# Nanobody variants against ribosomal protein uL13

The target is the bacterial large ribosomal subunit protein uL13.

Target sequence: MNREIHTIDAAGVSLGRVATQVAVLLMGKNKASYVPYKDEGDKVVITNYSKMKFTGANKMEQKRYYRPTKRVGGLKSETLRDLWDRRPEEVLKRAVLGMLPKNTLRKAMIKRLSINDSTE

Starting nanobody: QVQLQESGGGLVQPGGSLRLSCAASGFTIEDYWMYWVRQAPEKGLEWVSTIGAYVPVIYYKDSVKGRFTVSRDNAKNTLYLQMNSLKPEDAAQYYCARGKEPGIPSGDYAYRGQGTQVTVSS

Predicted structure:
């Protein structure tokens, strides 16, 4: 099986819209051969994410991201702005993950996502 | 009411060029996967090109790659197909088609206009 590579220019597009279209490509929903139990999706590269739009006046300050720690009962959180400033690729990855089906193929699908801020 | 209206067809010589337009009303063209398909006499619909919702994910049928260019003008709510180096086999009625739901690809082509005729003759 040959997987194509799709480069997604995120400039001027909202996070949610980028994530939904990336998920469509990772799942292979754009292909006539699509079936939900086969992983025939393509590779996706997101570029120009620094030029994305964030809709809503307070979304950067209000949306929070959570992750468990290794300690019992540990849970860390940070705002969208904090995570974006620190690891913008993680914001994109988490948005795409939230749009993928929660099945055994999800891990392989997300592995085909690459995020870089340049054409290099 | 969803409407698609194709225009820009005509008679050209082999090697010539045409630019097809597809004016959309009743929906925002940016939000949908859009397609160009064509139909020659006594043949079924043939897929030509695809452009994805929101971001420009573009596909072409192998026989038209390098000759045809699909594009979208969101401000005019219009889809275009620039056709260069036209061949007799490109003669057909050309249609633009819309996906069924925003952001979701759909290859049944049920939402399409009445088409525009492209004729290629020496």
């Amino acid at each position: 099986m040959n997987r194509e590579i799709h480069t997604i220019d995120a400039a001027g597009v909202s996070l949610g819209r980028v994530a939904t279209q990336v998920a469509v490509l990772l799942m292979g929903k754009n292909k006539a051969s699509y079936v939900p139990y086969k992983d025939e999706g393509d590779k996706v590269v997101i570029t120009n994410y620094s030029k994305m739009k964030f809709t809503g006046a307070n979304k950067m300050e209000q949306k929070r991201y959570y992750r468990p720690t290794k300690r019992v009962g540990g849970l860390k959180s940070e705002t969208l702005r904090d995570l974006w400033d620190r690891r913008p690729e993680e914001v994109l990855k988490r948005a795409v993950l939230g749009m993928l089906p929660k099945n055994t193929l999800r891990k392989a699908m997300i592995k085909r996502l690459s995020i870089n801020d340049s054409t290099e | 009411q969803v409407q698609l209206q194709e225009s820009g067809g005509g008679l050209v010589q082999p090697g010539g060029s045409l630019r097809l337009s597809c004016a959309a009303s009743g929906f925002t063209i940016e939000d949908y996967w859009m397609y160009w398909v064509r139909q020659a006499p006594e043949k079924g619909l043939e897929w030509v090109s695809t452009i994805g919702a929101y971001v420009p994910v573009i596909y072409y049928k192998d026989s038209v790659k390098g000759r045809f260019t699909v594009s979208r003008d969101n401000a005019k709510n219009t889809l275009y197909l620039q056709m260069n180096s036209l061949k007799p086999e490109d003669a057909a009625q050309y249609y633009c088609a819309r996906g069924k739901e925003p952001g979701i690809p759909s290859g049944d082509y049920a939402y399409r206009g009445q088409g525009t005729q492209v004729t290629v003759s020496s």

Nothing here is measured, and every structure and outcome is a computed prediction.

1. The first round makes Tyr54Leu/Tyr59Met in the binder's CDR2 (numbering runs sequentially along each chain, with no antibody scheme). The reference, meaning the best design so far, is the starting nanobody, which has no reliable placement on the target, so neither tyrosine has assignable contacts. This variant is predicted to bind worse. Its placement is also uncertain. Both substitutions trade an aromatic ring and its hydroxyl for a nonaromatic, hydrophobic side chain, and their effects cannot be separated.

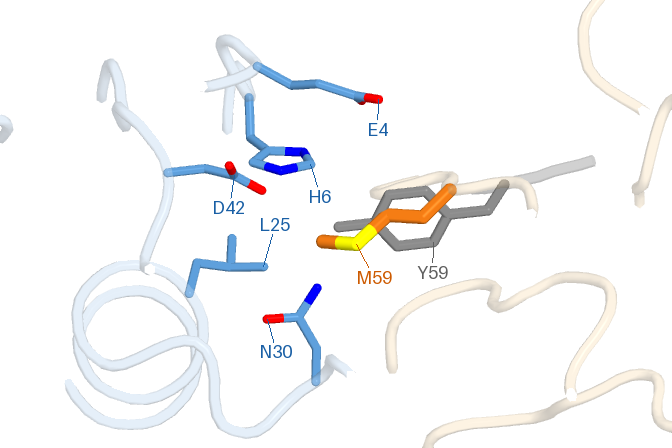
Tyr59Met with target Glu4, His6, Leu25, Asn30 and Asp42, showing the old side chain in gray, the new one in orange and target residues in blue. Here and below, any dashes link polar atoms that lie close in one sampled model; the description keeps to bonds found in a majority of the models.

2. Gly103Asp adds an acidic side chain to the binder's CDR3, at a glycine with no established partner. Predicted binding moves downward from the reference. No dependable pose emerges. Glycine allows backbone angles that most residues disfavor, so a restricted loop is one possible cause.

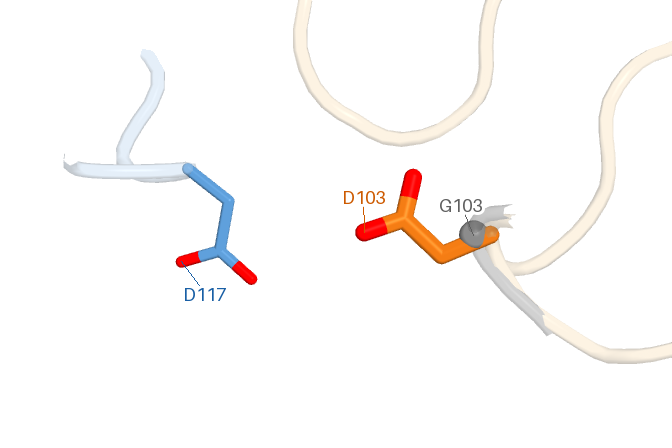
Gly103Asp with target Asp117, the old binder superimposed on the new pose.

3. Ala53Ser adds a hydroxyl to a small CDR2 residue whose contacts are unknown. Relative to the reference, the substitution seems to disfavor formation of the modelled complex. The binder's position remains unresolved, so contacts cannot explain the cost of this modest chemical change.

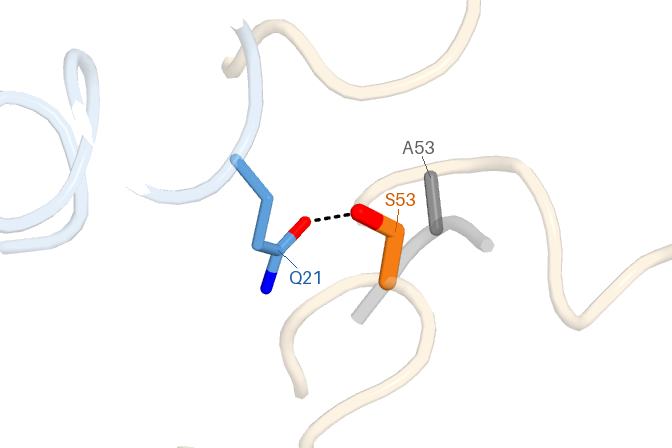
Ala53Ser with target Gln21.

4. Pro105Ala removes a ring that constrains the CDR3 backbone. What the proline touches in the reference cannot be established. Predicted binding strength is lower than for the reference. The variant has no trustworthy pose either, though the loss may mean that proline holds the loop in a useful shape.

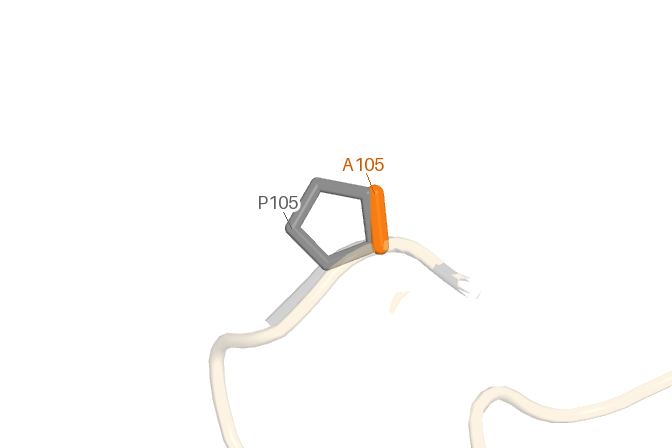
Pro105Ala, the old binder superimposed on the new pose, with no target residue near enough to draw.

5. Asp31Trp replaces a small acid in CDR1, again without assigned contacts, with a large aromatic residue. By prediction, this mutant should bind less avidly than the reference. The tryptophan finds no well-defined site. Either the lost charge or the added bulk could be responsible.

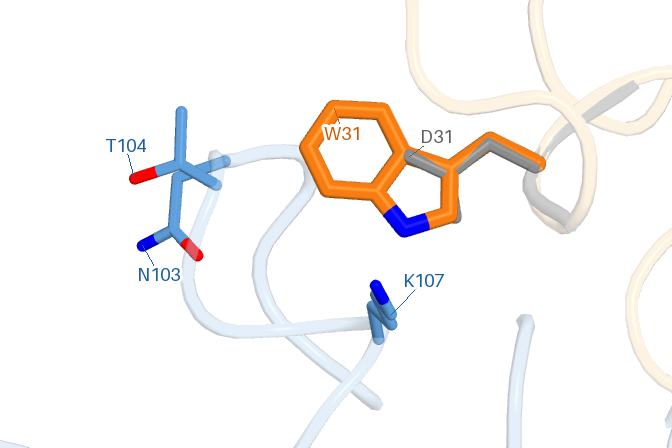
Asp31Trp with target Asn103, Thr104 and Lys107, the old binder superimposed on the new pose.

6. Tyr54Phe/Gly103Asn removes a hydroxyl in CDR2 and adds an amide side chain in CDR3. Neither original residue has a known partner. With both substitutions made, computed binding goes down. The complex stays poorly defined. The result fits a preference for glycine at binder position 103, but the phenylalanine may also contribute.

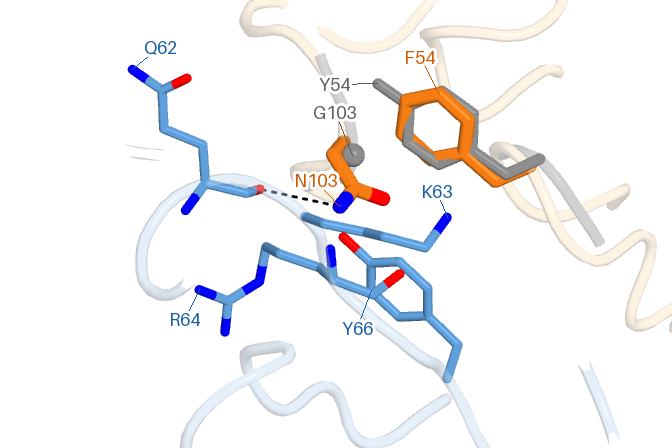
Tyr54Phe/Gly103Asn with target Gln62, Lys63, Arg64 and Tyr66, the old binder superimposed on the new pose.

7. Val55Lys/Pro105Gln swaps two compact nonpolar binder residues, both with unresolved contacts, for longer polar ones. The prediction for this variant is poorer binding than the reference. There is no credible interface to inspect. The new charge in CDR2, a looser CDR3 or both could account for the decline.

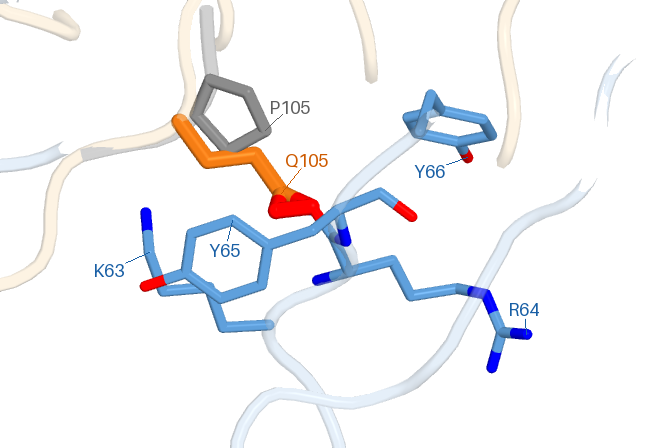
Pro105Gln with target Lys63, Arg64, Tyr65 and Tyr66, the old binder superimposed on the new pose.

8. Pro105Asp changes the same unplaced proline alone, this time to an acid. The direction of predicted binding is downward. The pose is again unreliable. Alanine and aspartate differ chemically yet both lose ground, as does the pair containing glutamine, which suggests that removing proline is the shared problem.

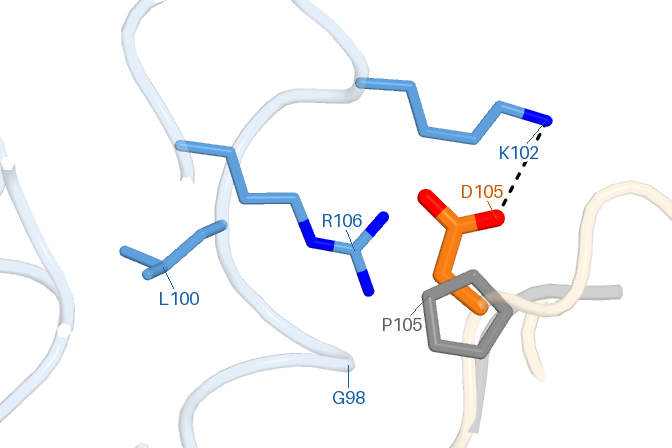
Pro105Asp with target Gly98, Leu100, Lys102 and Arg106, the old binder superimposed on the new pose.

9. Ala53Thr puts a branched, hydroxyl-bearing side chain in place of the CDR2 alanine, whose partners are undetermined. In the prediction, it appears to disfavor complex formation relative to the reference. No firm contacts can be read. Together with serine, it suggests that binder position 53 prefers a small nonpolar residue.

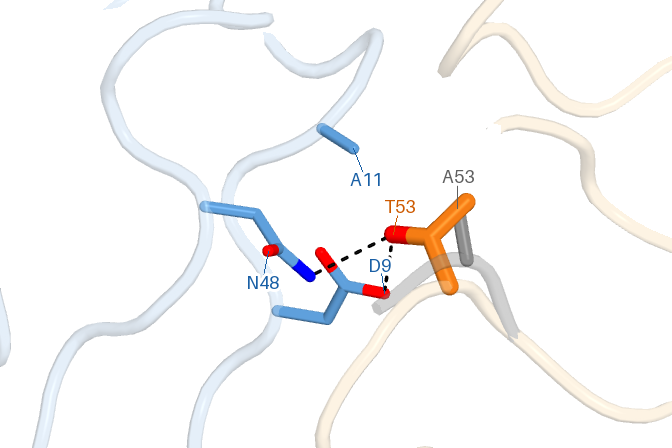
Ala53Thr with target Asp9, Ala11 and Asn48, the old binder superimposed on the new pose.

10. Gly103Ser gives the CDR3 glycine, still without defined contacts, a small neutral side chain. Computed binding strength falls below that of the reference. Placement remains doubtful. Variants with aspartate, asparagine and serine here all fare worse, so the loop may need glycine's flexibility or its lack of bulk. The starting nanobody remains the reference.

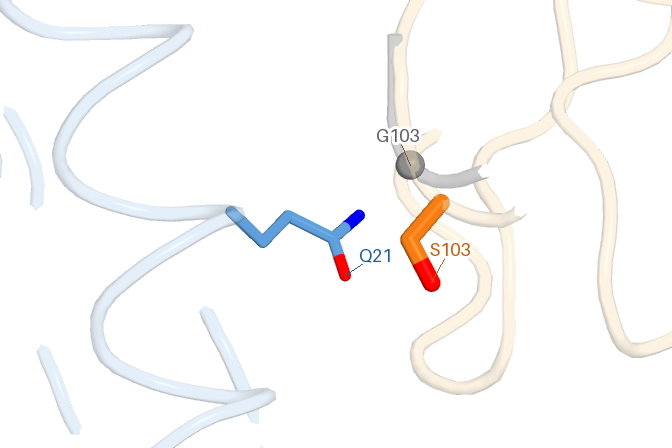
Gly103Ser with target Gln21.

11. Tyr54Trp/Gly107His enlarges an aromatic residue in CDR2 and adds an imidazole ring in CDR3. Neither old residue can be placed against the target. This mutant is expected to bind far more avidly than the reference. The binder now has a defined pose. Its Trp54 rests against Arg17, Thr20 and Gln21 on a target helix. Its His107 hydrogen-bonds to the backbone of target Lys29 and lies along Asn30, Lys31 and Ala32 in the following loop. The broad indole plausibly covers the aliphatic portions of the helix side chains, while histidine offers both a flat surface and a hydrogen-bonding group. This round cannot divide the credit between them. Both are carried forward in the new reference.

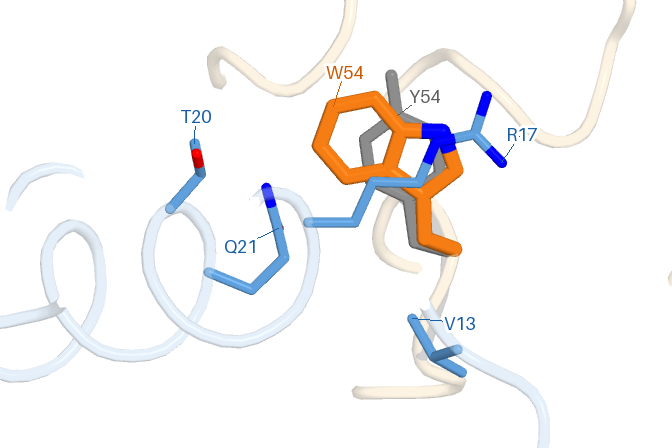
Tyr54Trp with target Val13, Arg17, Thr20 and Gln21.

12. Gly99Asp/Lys100Ser changes two residues early in CDR3, neither of which makes lasting contact with the target. When the pair is introduced, predicted binding drops. The new residues likewise have no persistent target partner, and binder His107 even gains a hydrogen bond to the backbone of target Asn30. The contacts therefore do not explain the loss. An altered loop shape or the more negative charge may be involved, and neither substitution is kept.

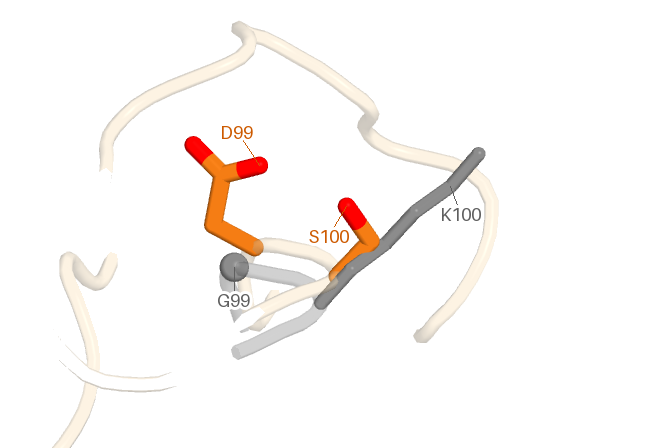
Gly99Asp/Lys100Ser, with no target residue near enough to draw.

13. His107Asp replaces the binder histidine that bonds to the backbone of target Lys29 and lies against Asn30, Lys31 and Ala32. This variant is predicted to bind far worse than the reference. Asp107 only grazes target Ala32, and the hydrogen bond and the remaining packing are gone. An acid might look suited to a loop bearing two lysines, but no salt bridge appears. The likely explanation is that aspartate is too short to cover this surface and, when charged, cannot donate a side-chain hydrogen bond to a backbone carbonyl. His107 stays.

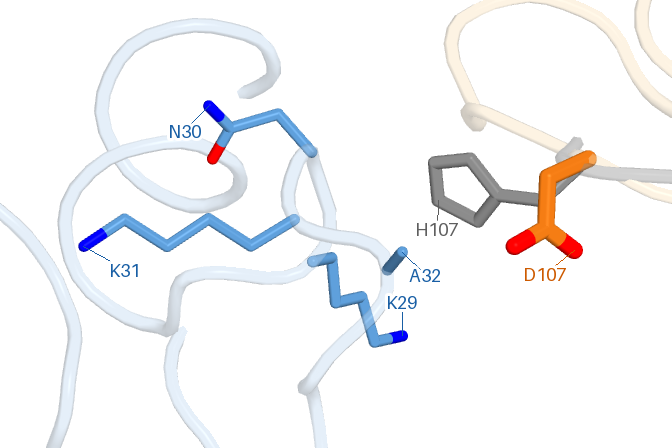
His107Asp with target Lys29, Asn30, Lys31 and Ala32.

14. Gly52Ala adds a methyl group at a CDR2 position that has no consistent contact with the target. Predicted binding moves upward. Ala52 does not steadily touch the target either, but contacts change nearby. Binder Val57 now packs against target Ile8, while binder Tyr59 gains a hydrogen bond to the backbone of target Asn30 and gives up its contact with target His6. The benefit is probably indirect, with alanine stiffening or nudging CDR2 so that other residues sit better. This variant becomes the reference.

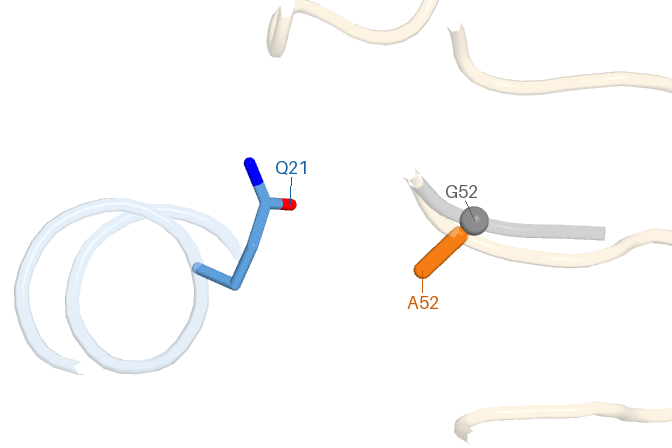
Gly52Ala with target Gln21.

15. Trp54Tyr restores the starting residue at a position where tryptophan covers target Arg17, Thr20 and Gln21. Relative to the reference, it seems to disfavor formation of the modelled complex. Tyr54 still meets Arg17 and Gln21 but no longer reaches Thr20. Binder Trp33 also loses its packing against target Gln21, and binder Tyr59 returns to target His6, dropping its bond to the Asn30 backbone. Because Ala52 and His107 are unchanged, this round isolates an advantage of tryptophan over tyrosine. The larger ring probably both covers more helix and helps seat neighboring binder residues. Trp54 is retained.

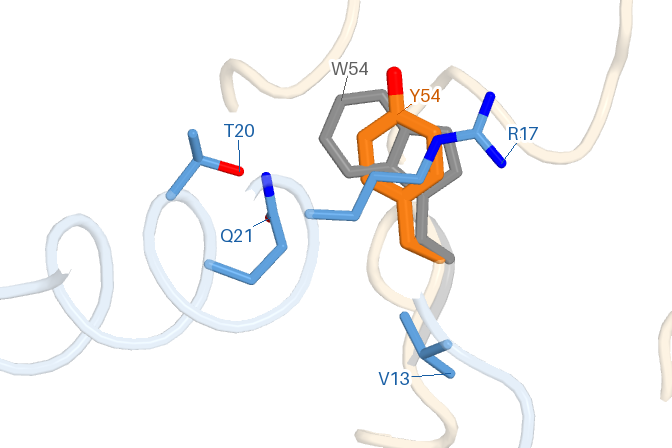
Trp54Tyr with target Val13, Arg17, Thr20 and Gln21.

The best design overall is the round 14 variant, which carries Gly52Ala/Tyr54Trp/Gly107His. It is predicted to bind far better than the starting nanobody, and its interface is modelled with moderate confidence.

Final sequence: QVQLQESGGGLVQPGGSLRLSCAASGFTIEDYWMYWVRQAPEKGLEWVSTIAAWVPVIYYKDSVKGRFTVSRDNAKNTLYLQMNSLKPEDAAQYYCARGKEPGIPSHDYAYRGQGTQVTVSS

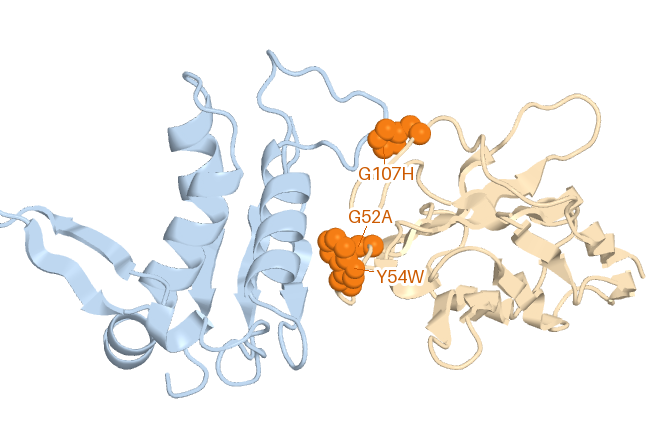
The whole final complex, with the target in pale blue, the binder in pale orange and the side chains that differ from the start as orange spheres.

The predictions favor a binder that holds both the target helix spanning Arg17 to Leu25 and the loop from Lys29 to Ala32. On the helix, they favor a large aromatic residue at binder position 54, with tryptophan preferred to tyrosine. At the loop, they favor histidine at binder position 107, which packs along the surface and, in the final design, hydrogen-bonds to the backbone of target Lys29 and Lys31. Alanine is preferred to glycine at binder position 52, apparently as support for CDR2.

Unchanged residues complete the modelled interface. In CDR1, binder Asp31 forms a salt bridge with target Arg17, and binder Trp33 hydrogen-bonds to target Gln21 while packing against it, Val24 and Asn30. The binder's nonpolar Val55, Pro56 and Val57 together cover target Ile8, Asp9, Gln21 and Leu25, and its Tyr59 hydrogen-bonds to target Asn30. In CDR3, the backbone of binder Gly103 bonds to target Gln21, and binder Pro105 sits against target Val24, Lys29 and Asn30.

The clearest substitution to avoid is aspartate at binder position 107, despite the nearby target lysines, and the Gly99Asp/Lys100Ser pair is also disfavored. The predictions further favor keeping binder Asp31, Ala53, Gly103 and Pro105, although their replacements are compared only in designs without a reliable pose, so the structural reasons remain tentative.